# Tuning a minibinder against Nematocida RPABC1

The target is RPABC1 from Nematocida, a subunit shared by RNA polymerases I, II and III.

Target sequence: MCDQEELRKLWLCQKTIYQMMKDRGYTVSETDAEMSIEEFKKAYPSLVTTGSKHALSMLFQHSSETKRQLFVFFPDSAYFKAKDIKLYISTLGKQNIYNGIIVCKDTLKAHSLKALDEARKDYDLELFYIRELLFNITKHKDVPRHTLLTEEEKQHLLKERKVGENKLRKILTSDVVNRYYGGKRGQVFRITRQSETAGISIDYRLVE

Starting binder, 70 residues: NKEFAEVIKFLIKRLKMLISRTKNPEFREELEKLEKAFEKVKDDDDDDDDEKYLNLKILLMKLLQKIIIE

The two are predicted to dock like this:
């Protein structure tokens, strides 16, 4: 059974996930994204009655790539085991979904991380901890706007600047902003900053 | 468990009614794919309860998404 503090954390986590998926180009209902904590408690009574988090699971469909779907898992345990990864892979495979996000309370043990890495051979599986999703990091005043370029936009940029991608500045795949947008190695961000003195400044970073 | 089976039976019955009333052939085809998927979840006795729950939830969300679009 979840206490009031845990309910608030799960509610904040859900709000961040809706914002993140909208920013990734998935279809998100505004009523779901703006759910109050009281509406959240009414929508997920199992959190109070049994403590099961499976009801929080979410399916998203990309707005322009309609066959691109993503499922968000909420394991019941504080961390998940290799058997839970087998459950998630079996579920995704039966549904022809190849993108997943797993939201965990606590740090995974090495065995579970190894099983996750094996699953990543066939599935795009992302891992977030609840503590990382309590607020939307991209809303912080010090985080400039990041836009993932399409491959066509990337190639245009490289041609325009007459450089190879190795000349671009870098952003790691592990960077929290990259993780928010789900950027993959080889993609390029355009970073737009408002400057009080120079107006708008543009920077580009290659995900690596 | 038996409660999942009754819920699935109800949803399949309602989905079959929607399929028979739908005039758009592309939408009907998508609904028919979903109906077959619900039948498979209903008939699979080897899945554990958590897997059945997750599959049913995904199928229901897929159905709701297609209804909203149409």
């Amino acid at each position: 059974m979840c206490d009031q503090e845990e309910l608030r954390k799960l509610w904040l986590c859900q709000k961040t996930i809706y914002q993140m998926m909208k920013d990734r180009g998935y279809t998100v209902s505004e009523t779901d994204a703006e759910m109050s904590i009281e509406e959240f408690k009414k929508a997920y009574p199992s959190l109070v009655t049994t403590g099961s988090k499976h009801a929080l699971s979410m399916l998203f469909q990309h707005s322009s790539e309609t066959k691109r779907q993503l499922f968000v898992f909420f394991p019941d345990s504080a961390y998940f085991k290799a058997k839970d990864i087998k459950l998630y892979i079996s579920t995704l495979g039966k549904q022809n979904i190849y993108n997943g996000i797993i939201v965990c309370k606590d740090t995974l043990k090495a065995h579970s991380l190894k099983a996750l890495d094996e699953a990543r051979k066939d599935y795009d599986l992302e891992l977030f901890y609840i503590r990382e999703l309590l607020f939307n990091i991209t809303k912080h005043k010090d985080v400039p706007r990041h836009t993932l370029l399409t491959e066509e936009e990337k190639q245009h940029l490289l041609k325009e600047r007459k450089v190879g991608e190795n000349k671009l500045r870098k952003i790691l795949t592990s960077d929290v902003v990259n993780r928010y947008y789900g950027g993959k190695r080889g993609q390029v961000f355009r970073i737009t900053r408002q400057s009080e003195t120079a107006g708008i400044s543009i920077d580009y970073r290659l995900v690596e | 468990n038996k409660e999942f089976a009754e819920v699935i039976k109800f949803l399949i019955k309602r989905l079959k009614m929607l399929i028979s009333r739908t005039k758009n052939p592309e939408f009907r085809e998508e609904l028919e794919k979903l109906e077959k998927a619900f039948e498979k979840v209903k008939d699979d006795d080897d899945d554990d309860d958590d897997e059945k729950y997750l599959n049913l939830k995904i199928l229901l969300m897929k159905l709701l998404q297609k209804i909203i679009i149409e």

The starting design bound mainly through its helix 3. Binder L54, I58 and M61 lay against a largely hydrophobic patch that included target L59 and F71, on strands, and Y88, on a helix. Binder N55 and K62 hydrogen-bonded to target Q95, while binder D44, D47 and E51 formed salt bridges with target K94.

All structures and outcomes here were computed rather than measured. Mutations always refer to the binder, and each step was made on, and compared with, the best design so far.

## Step 1: F10D

With F10D, the modelled interface improved. The phenylalanine, on helix 1, had made no stable contact. The aspartate packed against target P45 and hydrogen-bonded to S46, including its backbone. A short carboxylate is a good hydrogen-bond acceptor, and this new anchor apparently outweighed the loss of the salt bridges from binder D44 and D47 to target K94. F10D was kept.

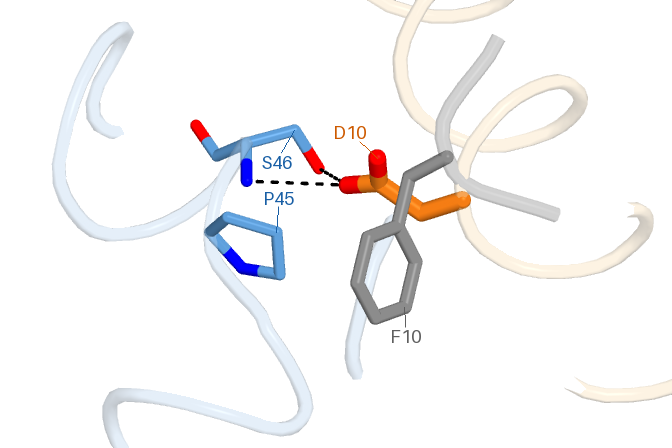
F10D by target P45 and S46, with the old binder laid onto the new pose, the old side chain gray, the new one orange and target residues blue. Here and below, any dashes link polar atoms that lie close in one sampled model; the text follows the consensus of the predictions, so the two can differ.

## Step 2: E51Y, L54M and N55F

E51Y, L54M and N55F, all on helix 3, were together expected to reduce affinity. Binder Y51 still touched target L87 but lost the glutamate's salt bridge to K94 and hydrogen bond to S90. Binder F55 traded a hydrogen bond with target Q95 for packing, while M54 stayed in the aromatic patch. The lost polar contacts are a plausible cause, and the set was dropped.

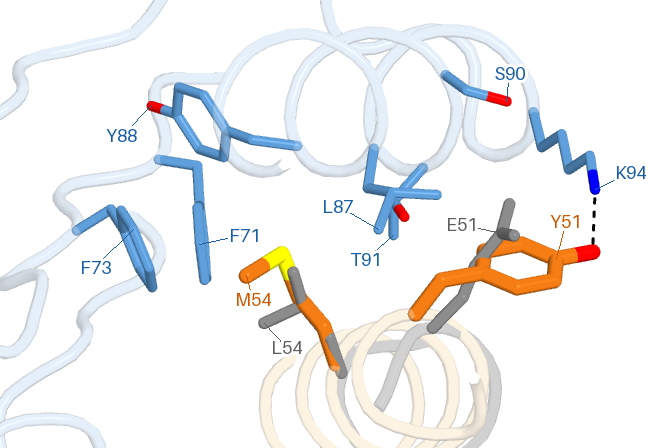
L54M and E51Y with target F71, F73, L87, Y88, S90, T91 and K94.

## Step 3: V7I and K57Q

The design carrying V7I and K57Q was predicted to bind more tightly. On helix 1, the larger isoleucine covered target H54 and A55, as valine had. On helix 3, glutamine kept the lysine's hydrogen bond to the target H54 backbone but lost those to A55 and S57. Nearby, binder M61 gained packing against target S57 and F71, so helix 3 may have settled more snugly. Both mutations were carried forward, with neither tested alone.

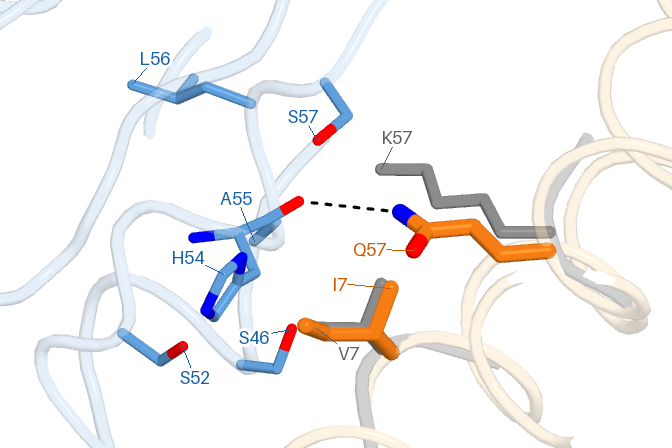
K57Q and V7I near target S52, H54, A55 and S57.

## Step 4: E3V

E3V left the modelled interface essentially unchanged. The glutamate, near the start of helix 1, had touched target S52 and sat close to the like-charged D76. Valine removed that pairing and packed on target T50 instead. The exchange brought no clear benefit and was not retained here.

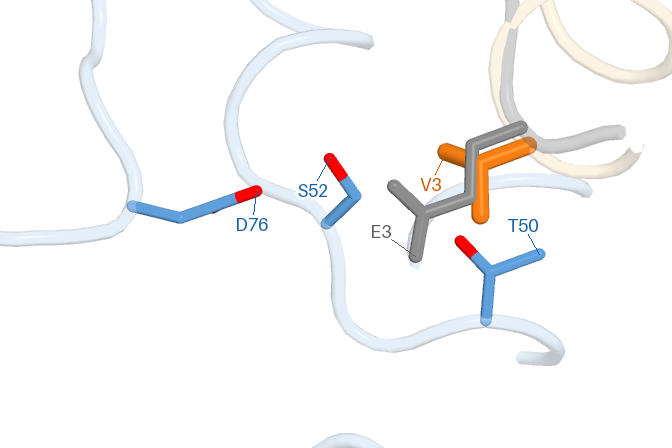
E3V with target T50, S52 and D76.

## Step 5: E3V, Q65I and I69N

Combining E3V, Q65I and I69N was expected to enhance affinity. Binder V3 again met target T50. Toward the end of helix 3, I65 added target L59 to the glutamine's contacts with F60 and Q61, while N69 only grazed target T27 and Q61, where isoleucine had packed.

Since E3V alone had been neutral, the gain probably came from the helix 3 pair. A branched hydrophobic residue at 65 would suit the exposed face of the target's strand. All three were kept.

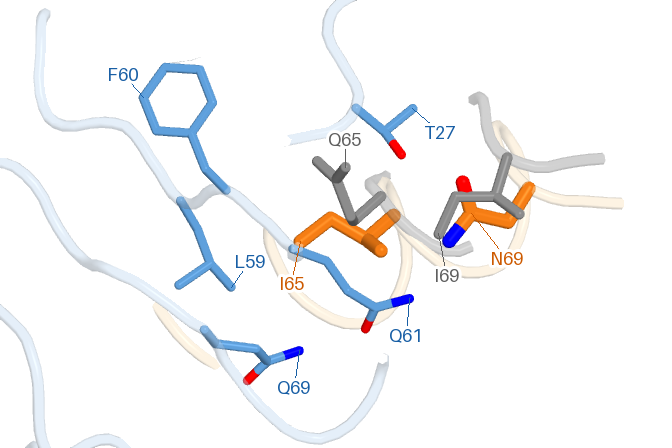
Q65I and I69N against target T27, L59, F60, Q61 and Q69.

## Step 6: K62Q

K62Q made no appreciable difference to predicted binding. Glutamine preserved the lysine's packing on target L59 and hydrogen bond to Q69, but let go of Q95. Neither the positive charge nor the link to Q95 seemed essential at this helix 3 position. Lysine stayed in the best design so far.

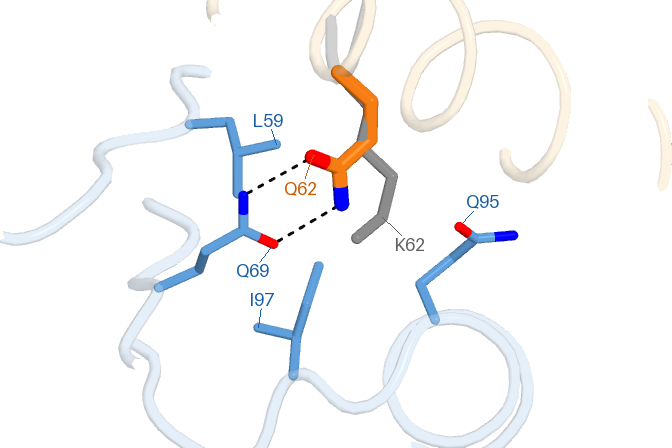
K62Q among target L59, Q69, Q95 and I97.

## Step 7: K62Q and I68L

Paired with I68L, K62Q came out about level by the score. Binder Q62 again held target L59 and Q69 while releasing Q95. Position 68, near the end of helix 3, had no lasting contact with either side chain, which fits the lack of effect. The pair was set aside.

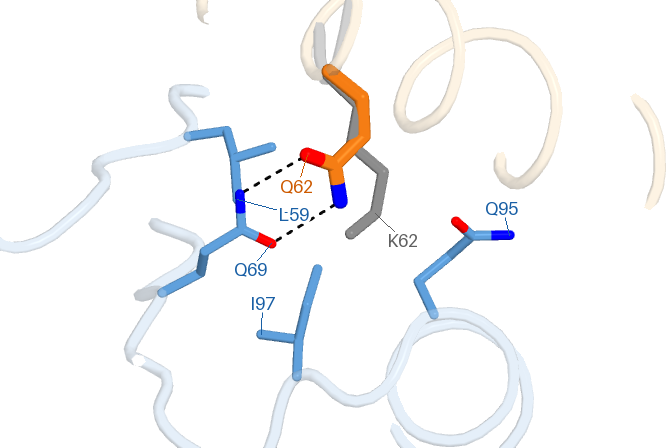
K62Q beside target L59, Q69, Q95 and I97.

## Step 8: E6F, R14Y and L54F

After E6F, R14Y and L54F, predicted affinity was much the same. Binder F54 kept the leucine's contacts with target F71, Y88 and T91 and also reached F73 and L92. On helix 1, F6 swapped a hydrogen bond to target T49 for packing on T50, and Y14 lost the arginine's salt bridge to target D32. Fuller packing at 54 may have offset these polar losses. None was kept.

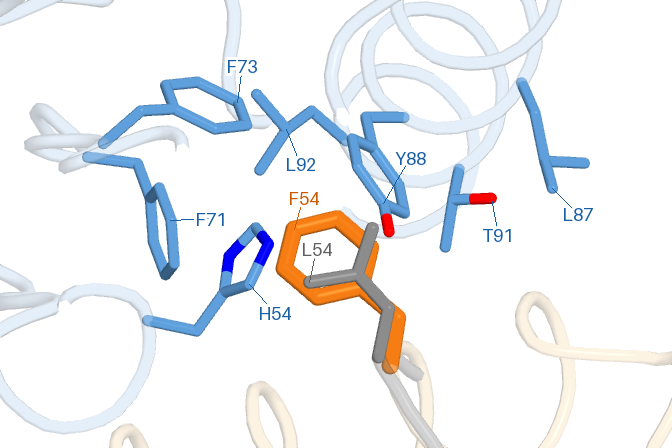
L54F with target F71, F73, L87, Y88, T91 and L92.

## Step 9: E6H, L54Q and I65W

E6H, L54Q and I65W made the modelled interface deteriorate sharply. Binder Q54 touched target F73 and T91 but lost F71 and Y88. The bulky W65 left target L59 and F60, lying on T27 and Q61 instead. Binder H6 gave up the bond to target T49, and its backbone bonded to S46. Disturbing two hydrophobic anchors probably did the damage, since an amide is costly to bury among aromatic rings. The variant was discarded.

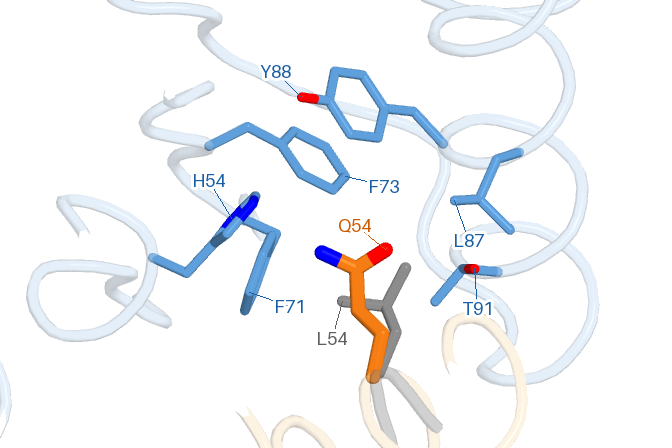
L54Q with target F71, F73, Y88 and T91.

## Step 10: Q57E, I65E and N69Q

The variant with Q57E, I65E and N69Q was inferior by the score. Binder E57 contacted target H54 but lost the bond to its backbone, as glutamate has no amide hydrogen to donate. Binder E65 touched the same residues as isoleucine, placing a charge against target L59 and F60. These changes may have cost more than the new hydrogen bond from binder Q69 to target T27 returned. None was adopted.

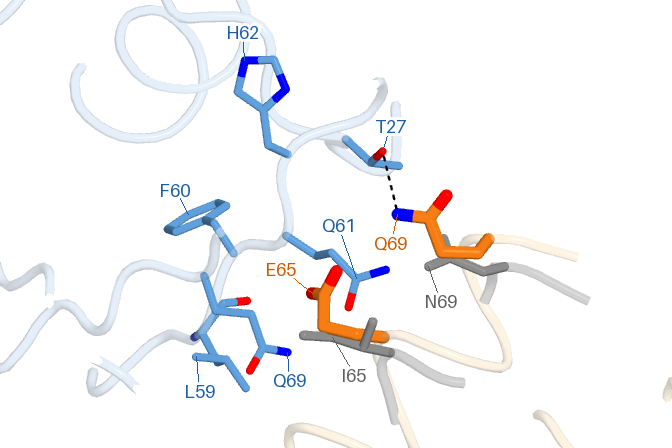
I65E and N69Q with target T27, L59, F60 and Q61.

## Step 11: L54H, M61L and N69S

With L54H, M61L and N69S, the design was predicted to bind far more weakly. Binder H54 held target Y88 and T91 but lost F71. Binder L61 kept most of the methionine's packing, apart from target S57, and S69 made no consistent contact. As in step 9, a polar residue at 54 is the likeliest culprit, although the salt bridge from binder R14 to target D32 also disappeared. The set was dropped.

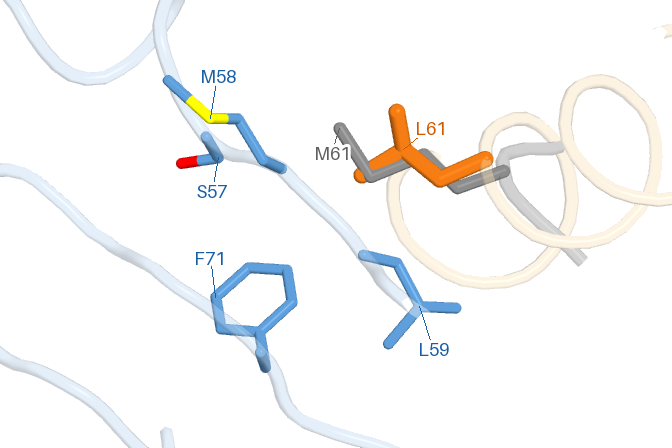
M61L against target S57, M58, L59 and F71.

## Step 12: V3L, F4I and K62R

The modelled interface deteriorated with V3L, F4I and K62R. Binder L3 still touched target T50, but I4 lost the phenylalanine's packing on target H54. Binder R62 hydrogen-bonded to target Q69 and Q95 and reached I97, though it left L59. Elsewhere, binder Q57 lost its backbone bond to target H54, so a looser hold around that histidine may explain the result. These mutations went no further.

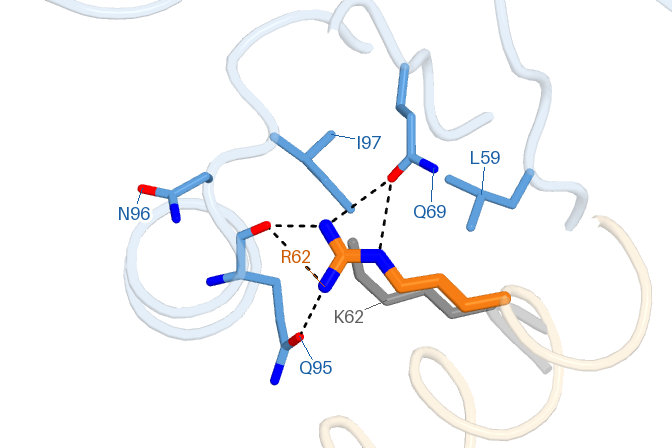
K62R among target L59, Q69, Q95 and I97.

## Step 13: Q57N and M61A

Shortening two helix 3 side chains through Q57N and M61A was expected to reduce affinity. Asparagine, one carbon shorter than glutamine, no longer bonded to the target H54 backbone. Alanine touched only target L59, where methionine had also covered S57, M58 and F71. Helix 1 suffered too, with binder D10 losing a hydrogen bond to target S46. The pair was dropped, and the individual effects could not be separated.

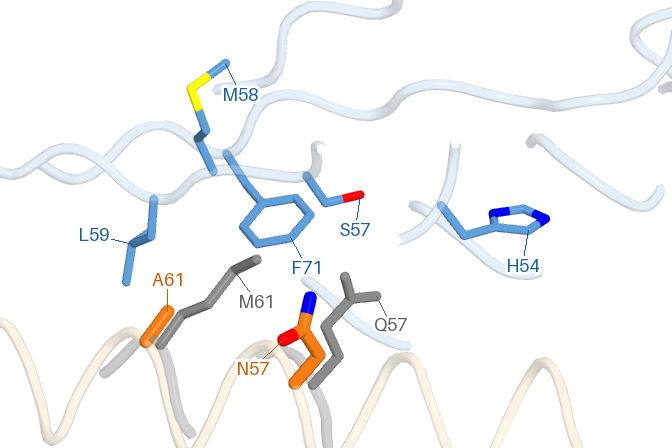
M61A and Q57N with target H54, S57, M58, L59 and F71.

## Step 14: D50E

Predicted binding held steady with D50E. The longer side chain on helix 3 packed against target L87, which aspartate had only brushed, and binder E51 gained a hydrogen bond to target S90. These additions apparently mattered little, and aspartate remained.

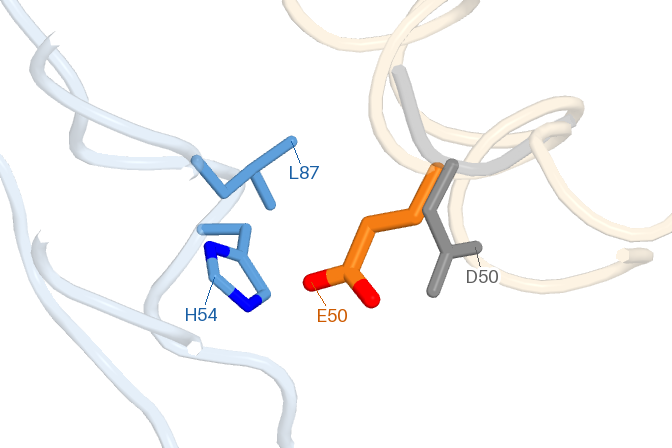
D50E near target H54 and L87.

## Step 15: R14H, L54N and K62Y

R14H, L54N and K62Y gave a design that was far inferior by the score. No reliable binding pose emerged, so its contacts could not be read. The replaced residues had supplied the salt bridge to target D32, the packing on F71 and Y88, and hydrogen bonds to Q69 and Q95. The outcome fits an intolerance of polar residues at binder position 54, without isolating it. The variant was discarded.

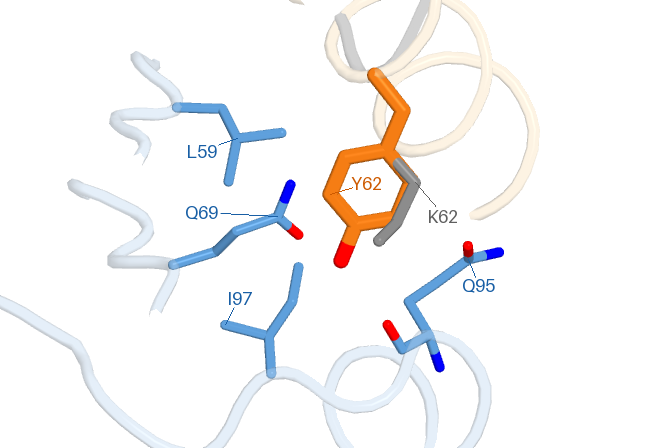
K62Y with target L59, Q69, Q95 and I97, the variant laid onto the earlier design's pose.

## Step 16: L18K, M61G and K62Q

With L18K, M61G and K62Q, the design was predicted to bind more tightly. On helix 1, L18 had made no stable contact, whereas lysine formed a salt bridge with target D32. Binder R14 moved from that aspartate to hydrogen-bond with the target A43 backbone. Glycine at 61 shed nearly all the methionine's packing, and Q62 kept target L59 and Q69.

K62Q had been neutral alone, so the extended polar network on helix 1 is a plausible source of the gain. The contacts do not explain why glycine was tolerated. All three were kept.

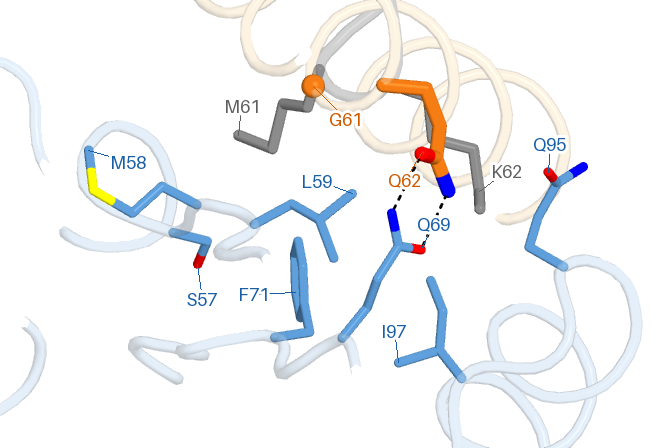
K62Q and M61G with target S57, L59, Q69, F71 and Q95.

## Step 17: I68L

I68L had no clear effect on expected affinity. Binder I68 now packed on target S29, and leucine did the same. This peripheral contact seemed indifferent to side-chain branching, so isoleucine stayed.

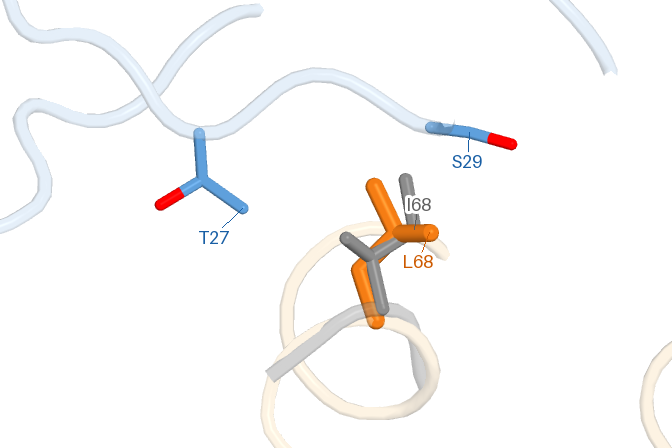
I68L beside target T27 and S29.

## Step 18: E6L, D44K and L59Y

The modelled interface was little changed by E6L, D44K and L59Y. Position 6 only skimmed the target near S46, and position 44, on helix 2, stayed out of contact with either charge. Binder Y59 packed on target Q95, which leucine had just grazed, without evident benefit. None was kept.

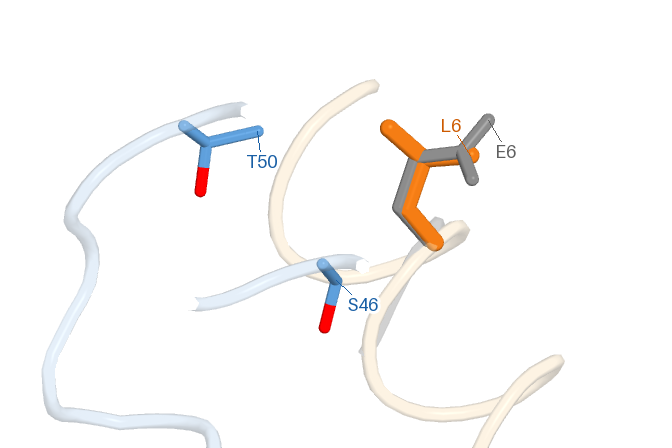
E6L near target S46 and T50.

## The best design

The best design came from step 16 and carried E3V, V7I, F10D, L18K, K57Q, M61G, K62Q, Q65I and I69N. It was far superior to the start by the score, and its interface was predicted with confidence.

Final sequence: NKVFAEIIKDLIKRLKMKISRTKNPEFREELEKLEKAFEKVKDDDDDDDDEKYLNLQILLGQLLIKIINE

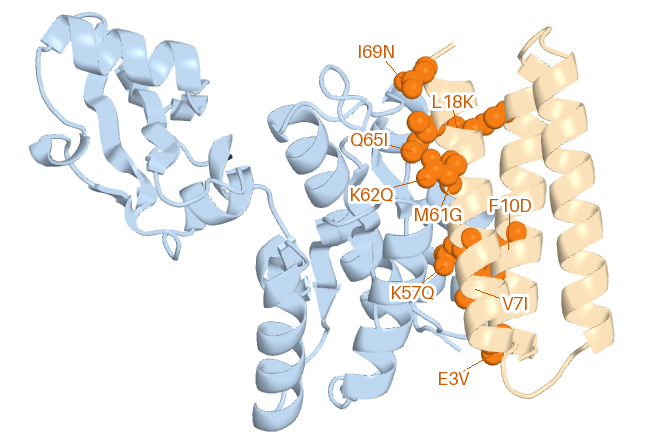
The final complex, with the target pale blue, the binder pale orange and side chains that differ from the start as orange spheres.

## What this target wants

The predictions favored a hydrophobic core on helix 3. Binder L54 covered target F71, Y88 and T91, I58 met F71, L92 and Q95, and I65 lay on L59, F60 and Q61. Phenylalanine appeared acceptable at 54, but every variant with a polar residue there fared far worse, always alongside other mutations. Glutamate and tryptophan at 65 also appeared only in poorer designs.

Around that core, the models favored polar partners: glutamate at binder 51 for target K94, glutamine at 57 for the backbone of H54 and S57, and glutamine or lysine at 62 for Q69. A large side chain at 61 was not required.

On helix 1, the clearest single gain was aspartate at 10, facing target P45 and S46. The best design added isoleucine at 7 against target H54 and A55, and used arginine at 14 for the A43 backbone and lysine at 18 for D32. The predictions favored keeping these anchors and, above all, keeping polar side chains out of position 54.